# Antibody replacements at the surface of a phage tail fibre domain

The binder covers a run of strand rich in charged side chains, together with neighbouring loops, on a phage tail fibre protein N-terminal domain-containing protein. All structures and outcomes are computational predictions, not experimental measurements.

Target: MANAVTTDIARQKMCKARAGDITLPTIVGMVFGDGGVGNDGTIIAPLSSDTALKNEVFRKDIENYVYPIPTTCRYSTTLLKNEAEGKNINEIGLIDSDGDLIAIKTFGNKYKDSDMEMVFQIDDEF

Starting antibody Fv: VH: EVQLVESGGGLVKPGGSLRLSCAASGFAISSRATHWVRQTPEKRLEWVATIFRPEHVKYFPDSVKGRFTISRDNAKNSLYLQMNSLRAEDTAVYYCARVHDKIPGGPWSLMSVWGQGTTVTVSS VL: DIVMTQTPLSLSVTPGQPASISCKSSQRLQGIRGRNSLNWYLQKPGQSPQLLIYYASNRFSGVPDRFSGSGSGTDFTLKISRVEAEDVGVYYCMQGYTAPSTFGGGTKVEIK

The predicted pose of the binder on its target:
């Protein structure tokens, strides 16, 4: 099951930027949510038409990025011990400098305990 | 010329309700994240609500969660703060503010446009 | 939540002299490309807050060059090289690194 998507707005921006009509906005933040799993426990595939997570509960700046291959940028940030405490994180997304949702990933519940830090990663693929 | 103008402040008893309005001009209220920030009598600034471009994405601090709601009316180009179960500690000047739209890296928090404020006093 | 601690609580400054305001955060505010999500606001008497410095060191449009910001990680400083009468008011730092955004307690600057 594909549980990640590049959004329609992200693709539209890349199209316009290649044409020279805009400068492509940079990725600046990660959003975290608990709406990526249904009541029956199934992981909900994100839609390219989505403009937001199903239920955003936390957001923060991106800490780091790397290129695992030349056409993929992998963005990372860490939820510290006191961040998103008590939440089941099951969806994350990338936010650009315009505030638009660029990529979404859903996965099984990851309970955020107050005694742990959790590193989250999501790829922007081209 | 981007402007925000708050209204609806006043004197209200503890436990009461009040609805603040913020009229936007020079931009569409739906095009940017917008916030309510209050300033207490001690001059502390406290963020109290955010609504993002996707209208269902709303944030509140624990101090007002469940008591305050935020909304906008795109046809009237206005932002609203509904305040219920008001307490003395909610006494403040309430500002609406908009996220700046041209600076890389700050789409949800960097507030460059502020209204003049409206005063809410919660007192017996 | 990220706690922002400002010092001093107030400054009394002779006109033309420098002023320095410190802001410390309870966690690092530095993200990618060395960007620090720490901003400075000024509230002049009778006015709403206005943005002075964004991302620790960048002056907002129209802000005089006597204002400068510096610092990284958890320690940040706002400097006014020569304080003028129009600079009086309360200065606030604000972090935009995590939700919710939080403000420092403020530093009142006065002319003596």
């Amino acid at each position: 099951m594909a549980n990640a998507v590049t959004t329609d707005i992200a693709r539209q921006k890349m199209c316009k930027a290649r044409a020279g009509d805009i400068t492509l906005p940079t990725i600046v933040g990660m959003v975290f949510g608990d709406g990526g799993v249904g009541n029956d426990g199934t992981i909900i595939a994100p839609l390219s038409s989505d403009t937001a997570l199903k239920n955003e509960v936390f957001r923060k700046d991106i800490e780091n990025y790397v290129y695992p291959i030349p056409t993929t940028c992998r963005y990372s940030t860490t939820l510290l011990k006191n961040e998103a405490e008590g939440k089941n994180i099951n969806e994350i997304g990338l936010i650009d400098s315009d505030g638009d949702l660029i990529a979404i990933k859903t996965f099984g519940n990851k309970y955020k305990d107050s005694d742990m830090e959790m590193v989250f990663q999501i790829d922007d693929e081209f | 010329e981007v402007q925000l103008v708050e209204s609806g402040g006043g004197l209200v008893k503890p436990g009461g309700s009040l609805r603040l309005s913020c009229a936007a001009s020079g931009f569409a209220i739906s095009s940017r994240a917008t916030h309510w920030v209050r300033q207490t009598p001690e001059k502390r600034l406290e963020w109290v609500a955010t609504i993002f471009r996707p209208e269902h994405v709303k944030y509140f601090p624990d101090s007002v969660k469940g008591r305050f709601t935020i909304s906008r009316d795109n046809a009237k180009n206005s932002l609203y703060l509904q305040m219920n179960s008001l307490r003395a500690e909610d006494t403040a000047v309430y500002y609406c503010a908009r996220v700046h739209d041209k600076i890389p890296g700050g789409p949800w928090s960097l507030m460059s446009v502020w209204g003049q404020g409206t005063t809410v006093t919660v007192s017996s | 939540d990220i706690v922002m601690t400002q010092t001093p609580l107030s400054l009394s400054v002779t006109p033309g002299q420098p002023a320095s305001i410190s802001c410390k955060s309870s966690q690092r505010l530095q993200g990618i490309r060395g960007r620090n999500s720490l901003n400075w606001y000024l509230q002049k008497p009778g006015q709403s807050p206005q943005l002075l410095i964004y991302y620790a060191s960048n002056r907002f449009s129209g802000v005089p060059d006597r204002f400068s910001g510096s610092g990284s990680g958890t320690d940040f400083t706002l400097k006014i090289s020569r304080v003028e009468a129009e600079d009086v008011g309360v200065y606030y730092c604000m972090q935009g690194y995590t939700a919710p955004s939080t403000f420092g307690g403020g530093t009142k600057v006065e002319i003596k």

Binder residues are labelled heavy or light and numbered sequentially along each chain. Each round modifies the incumbent, the best design so far.

## The acidic loop and the strand

Round 1 combines heavy Arg53→Thr and Tyr59→Arg. The original arginine forms a salt bridge with target Asp100 and a hydrogen bond to the Asp98 backbone. The tyrosine lies against target Glu56 to Phe58, hydrogen bonding to both ends. The binder bearing these replacements is predicted to underperform the incumbent by far. Threonine only grazes target Asp100, and the new arginine pairs with target Glu56 but probably cannot replace the ring's packing.

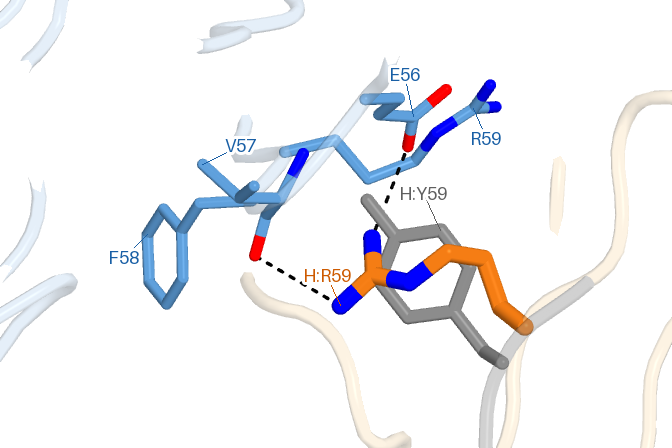
Heavy Tyr59→Arg beside target Glu56 to Arg59, with the old side chain gray, the new one orange and target residues blue. Dashes in these pictures mark polar contacts in a single prediction; the discussion ignores those that don't recur across predictions.

Round 2 makes heavy Arg53→Asp and Tyr59→Phe with light Ile32→Phe and Tyr97→Val. The original light residues pair backbone to backbone with target Ile62 and Asp61, respectively. The model output is greatly impaired binding. No reliable pose emerges, so repulsion between the new aspartate and the acidic loop is only a possibility.

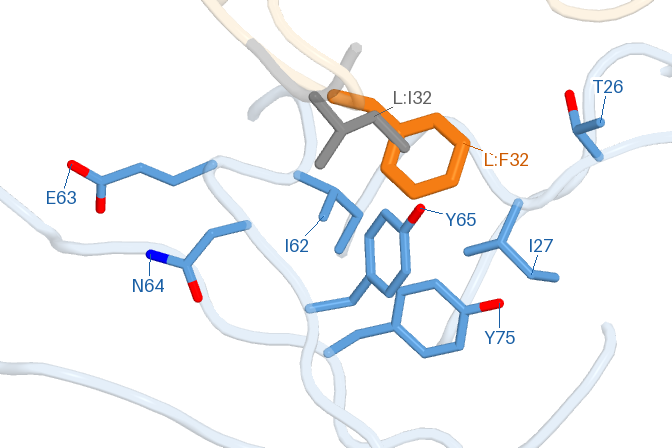
Light Ile32→Phe beside target Ile62 to Tyr65.

## Backbone groups of the flanking loops

Round 3 introduces heavy His56→Arg and Gly105→Asn. The histidine brushes target Ala52 to Lys54, and the glycine target Val28 and Ser97. This pair raises predicted affinity and is carried forward. Arginine hydrogen bonds to the backbone of target Ala52, Leu53 and Lys54, and asparagine to the backbone and side chain of target Thr26. Both plausibly help by turning marginal contacts into polar ones.

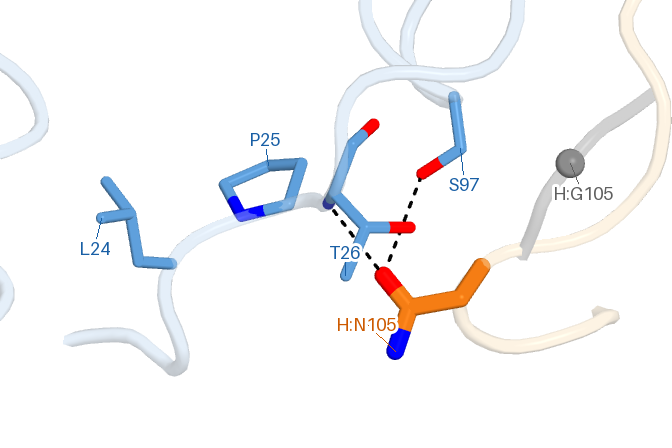
Heavy Gly105→Asn near target Thr26 and Ser97, with the old binder laid onto the new pose.

Round 4 tests heavy Arg56→Trp, at that backbone contact, with light Gln27→Lys, where glutamine skims target Leu80 and Glu83. As a result, predicted affinity decreases sharply. Lysine reaches target Leu80 and Asn82, while tryptophan merely rests on target Ala52. The lost backbone hydrogen bonds are the likely cost.

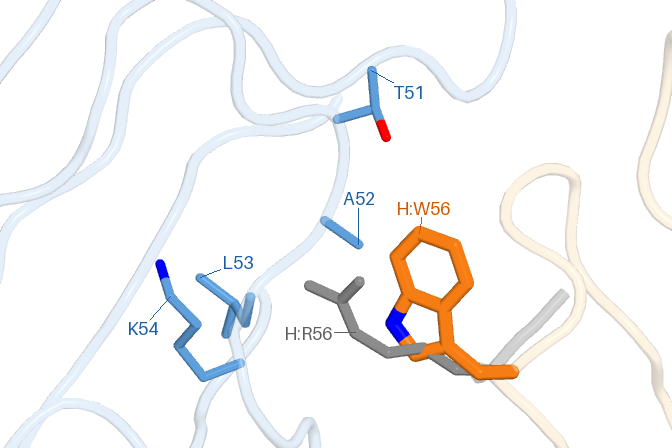
Heavy Arg56→Trp beside target Thr51 to Lys54.

Round 5 pairs heavy Arg56→Trp with heavy Pro54→Trp, where proline sits against target Ala52. Grafting them onto the incumbent greatly loosens its modelled grip. The pose is too uncertain to assign contacts, though two bulky rings may crowd this loop.

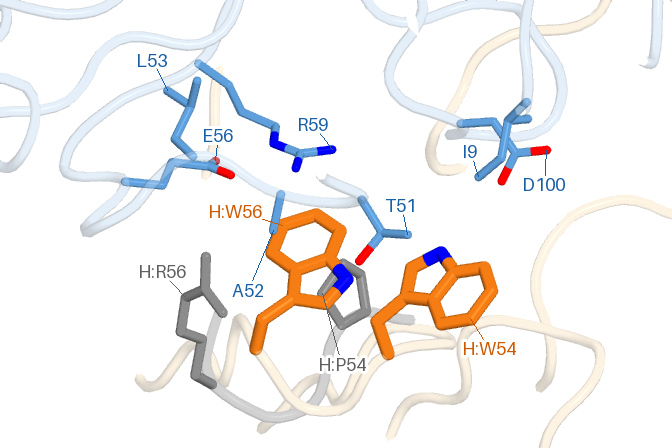
Heavy Arg56→Trp and Pro54→Trp near target Thr51, Ala52 and Leu53.

## The strand and its margins

Round 6 makes heavy Phe52→His and light Tyr97→Trp. Phenylalanine leans on target Arg59, while tyrosine covers target Lys60, Asp61 and Glu63 and hydrogen bonds to the last. This binder is predicted to underperform the incumbent. Histidine adds a hydrogen bond to target Arg59, and tryptophan loses the one to target Glu63. Ring size or polarity may matter, but the contacts do not settle the cause.

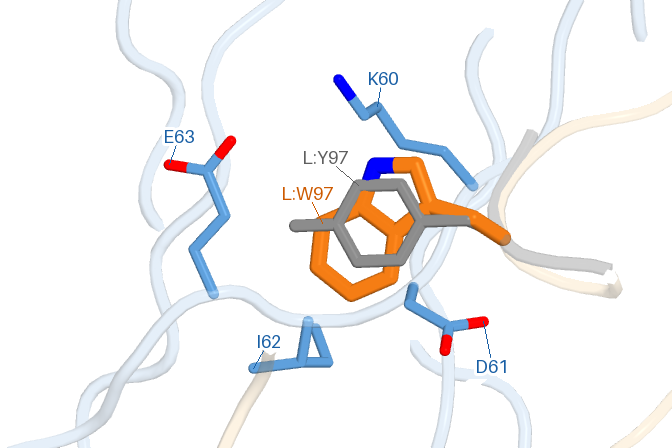
Light Tyr97→Trp beside target Lys60 to Glu63.

Round 7 combines heavy Pro54→Asn, beside target Ala52, with light Tyr97→His, Thr98→Val and Ala99→Glu. The original light residues line the strand, threonine against target Phe58 and Lys60 and alanine paired with the target Arg59 backbone. The model returns impaired binding. Asparagine and histidine add hydrogen bonds to target Thr51 and Asp61, but heavy Arg56 loses those to target Ala52 and Leu53, perhaps because proline helps hold its loop in shape.

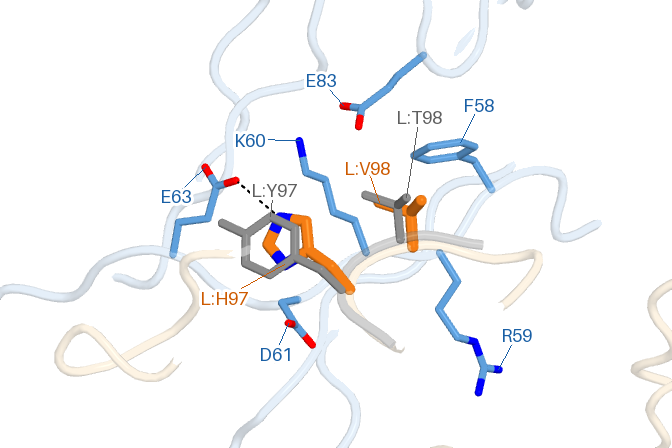
Light Tyr97→His and Thr98→Val beside target Phe58, Lys60, Asp61 and Glu63.

Round 8 tries heavy Arg56→Gln, again at the backbone contact, and light Arg33→Phe, where arginine grazes target Ile27 and Tyr65. The pair lowers expected affinity. Phenylalanine settles against target Tyr65, but glutamine scarcely reaches target Ala52, suggesting that arginine's length and charge matter there.

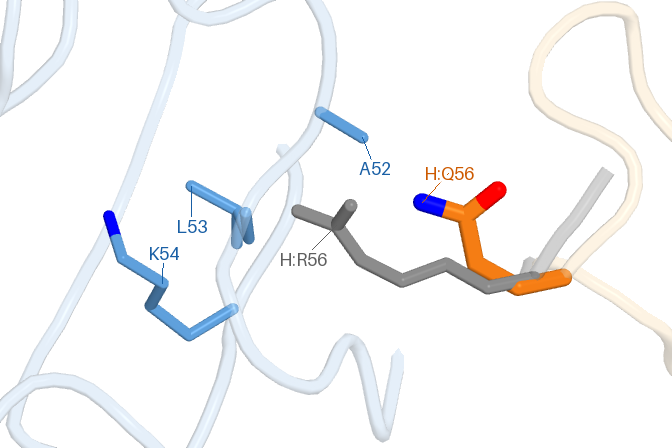
Heavy Arg56→Gln beside target Ala52 to Lys54.

## The loops facing CDR-H2

Round 9 makes only heavy Arg53→Lys, at the contact with target Asp98 and Asp100. Predicted affinity increases as a result, and lysine is retained. It preserves the backbone hydrogen bond and salt bridge and also lies against target Gly99. The slimmer cation seems to fit this loop more closely.

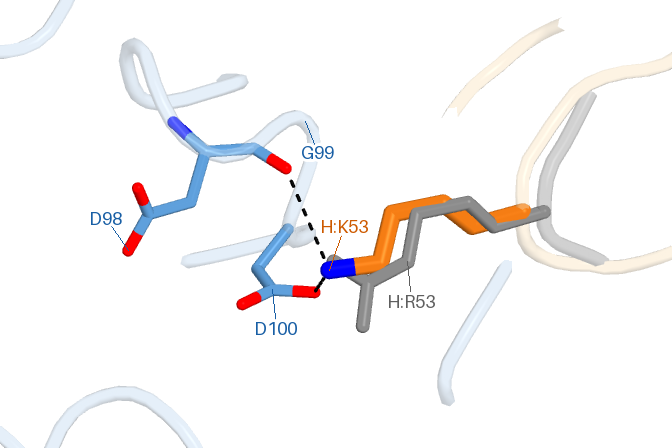
Heavy Arg53→Lys beside target Asp98, Gly99 and Asp100.

Round 10 combines heavy Arg56→Asn with light Ser101→His. Arginine here bonds to the backbone of target Ala52 and Leu53, while serine has no persistent contact. Grafting these onto the incumbent greatly loosens its predicted grip. Neither new residue engages the target, and asparagine is probably too short to stand in for arginine.

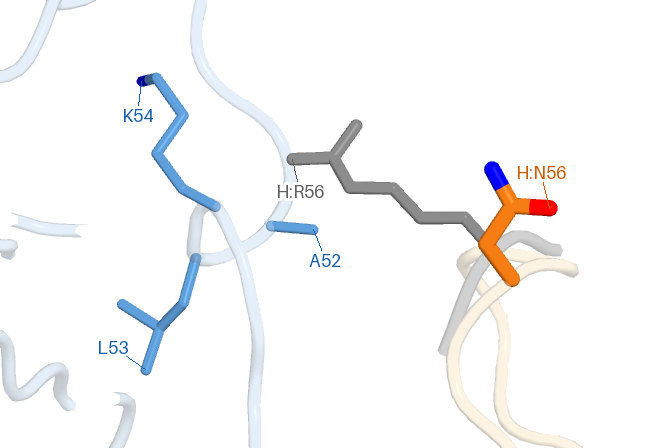
Heavy Arg56→Asn near target Ala52 to Lys54.

## CDR-L3 and the periphery

Round 11 introduces heavy Ser30→Asp and His100→Asp with light Tyr97→Phe and Ala99→Ser. The original serine has no lasting contact, histidine brushes target Ser97, and the light residues pair with the backbone of target Asp61 and Arg59. The binder bearing all four is predicted to outperform the incumbent and replaces it. Neither aspartate holds the target, both backbone pairings persist, and phenylalanine keeps the ring's packing without the hydrogen bond to target Glu63. These contacts do not explain the gain.

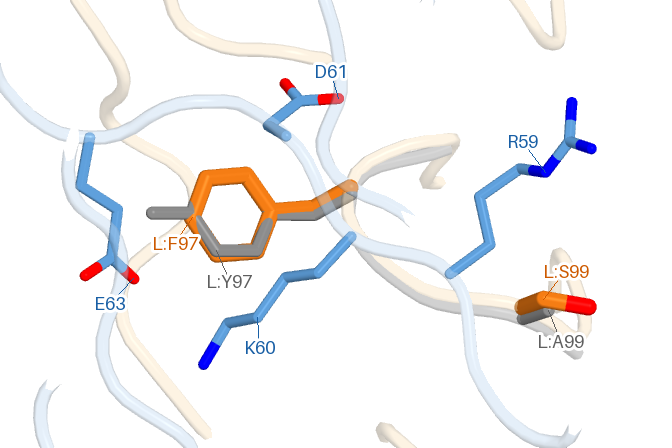
Light Tyr97→Phe and Ala99→Ser beside target Arg59, Lys60, Asp61 and Glu63.

Round 12 tests light Ala56→Gly, at a CDR-L2 position with no stable target contact. The model output is essentially unaltered binding, and the incumbent stays. Glycine is equally uninvolved, which likely accounts for the result.

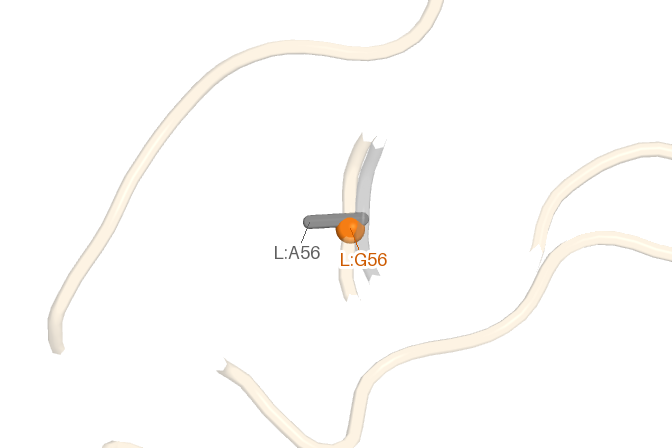
Light Ala56→Gly, with no target residue close enough to draw.

Round 13 makes heavy Gly106→Ala and light Phe97→Tyr. Glycine skims target Val28 and Ser97, and phenylalanine covers target Lys60, Asp61 and Glu63. This combination lowers computed affinity. The hydrogen bond to target Glu63 returns, but heavy Trp108 loses its packing against target Val28 and Lys60. The added methyl may disturb CDR-H3, although neither replacement is tested alone.

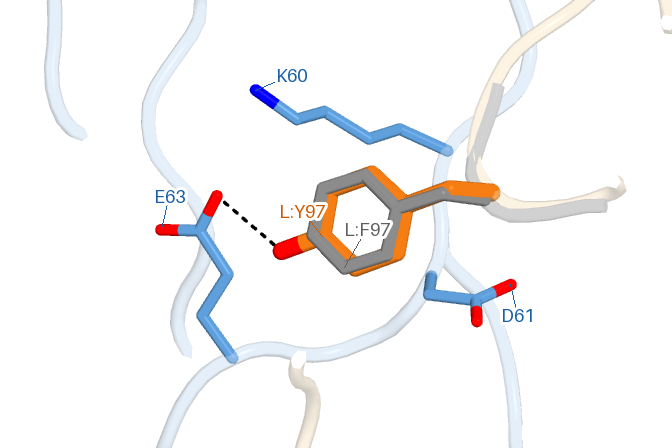
Light Phe97→Tyr beside target Lys60, Asp61 and Glu63.

Round 14 makes heavy Arg32→Asn, where arginine forms a salt bridge with target Asp98. As a result, predicted affinity decreases. Asparagine hardly reaches that aspartate, and heavy Trp108 no longer rests on target Lys60. The missing charge pair is the likely cause.

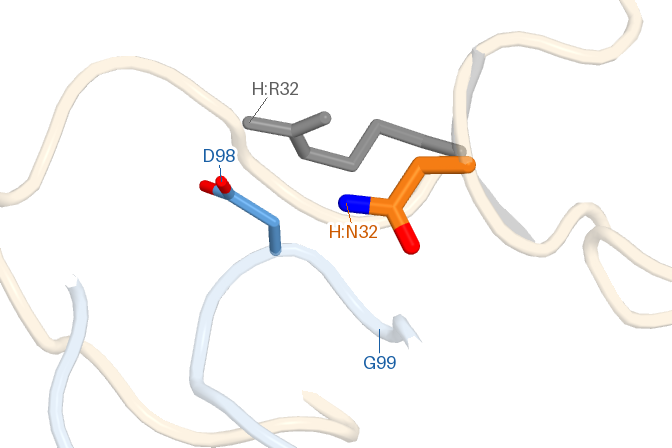
Heavy Arg32→Asn beside target Asp98 and Gly99.

## The whole interface

The best design comes from round 11 and is predicted to bind far better than the start. It carries heavy Ser30→Asp, Arg53→Lys, His56→Arg, His100→Asp and Gly105→Asn, with light Tyr97→Phe and Ala99→Ser. Its interface is modelled with confidence.

Final design: VH: EVQLVESGGGLVKPGGSLRLSCAASGFAIDSRATHWVRQTPEKRLEWVATIFKPERVKYFPDSVKGRFTISRDNAKNSLYLQMNSLRAEDTAVYYCARVDDKIPNGPWSLMSVWGQGTTVTVSS VL: DIVMTQTPLSLSVTPGQPASISCKSSQRLQGIRGRNSLNWYLQKPGQSPQLLIYYASNRFSGVPDRFSGSGSGTDFTLKISRVEAEDVGVYYCMQGFTSPSTFGGGTKVEIK

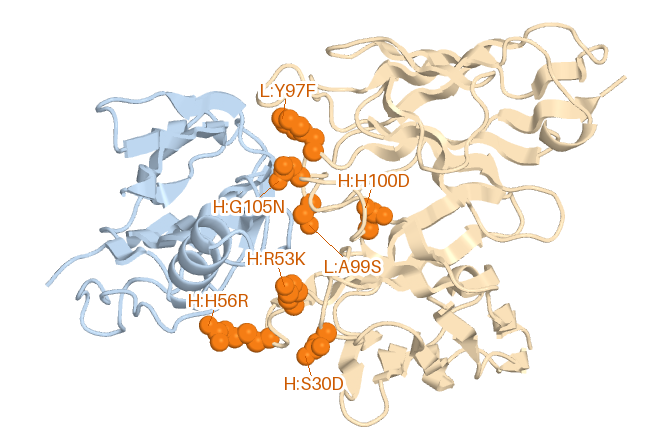
The final complex, with the target pale blue, the binder pale orange and side chains that differ from the start as orange spheres.

The predictions favor cations facing target Asp98 and Asp100: arginine at heavy 32, and lysine over arginine at heavy 53. They also favor hydrogen bond donors for the flanking loops, with heavy Arg56 reaching the backbone of target Ala52 and Leu53, and heavy Asn105, introduced alongside it, meeting target Thr26.

Along the strand, the preferred design packs aromatic rings from heavy Phe52, Tyr59 and Trp108 and light Phe97, while light Ile32, Phe97 and Ser99 pair with the target backbone. A hydroxyl at light 97 appears dispensable. The predictions disfavor removing the positive charges at heavy 32, 53 or 56 and, on the evidence of combined replacements only, disturbing heavy Pro54, Tyr59 or Gly106.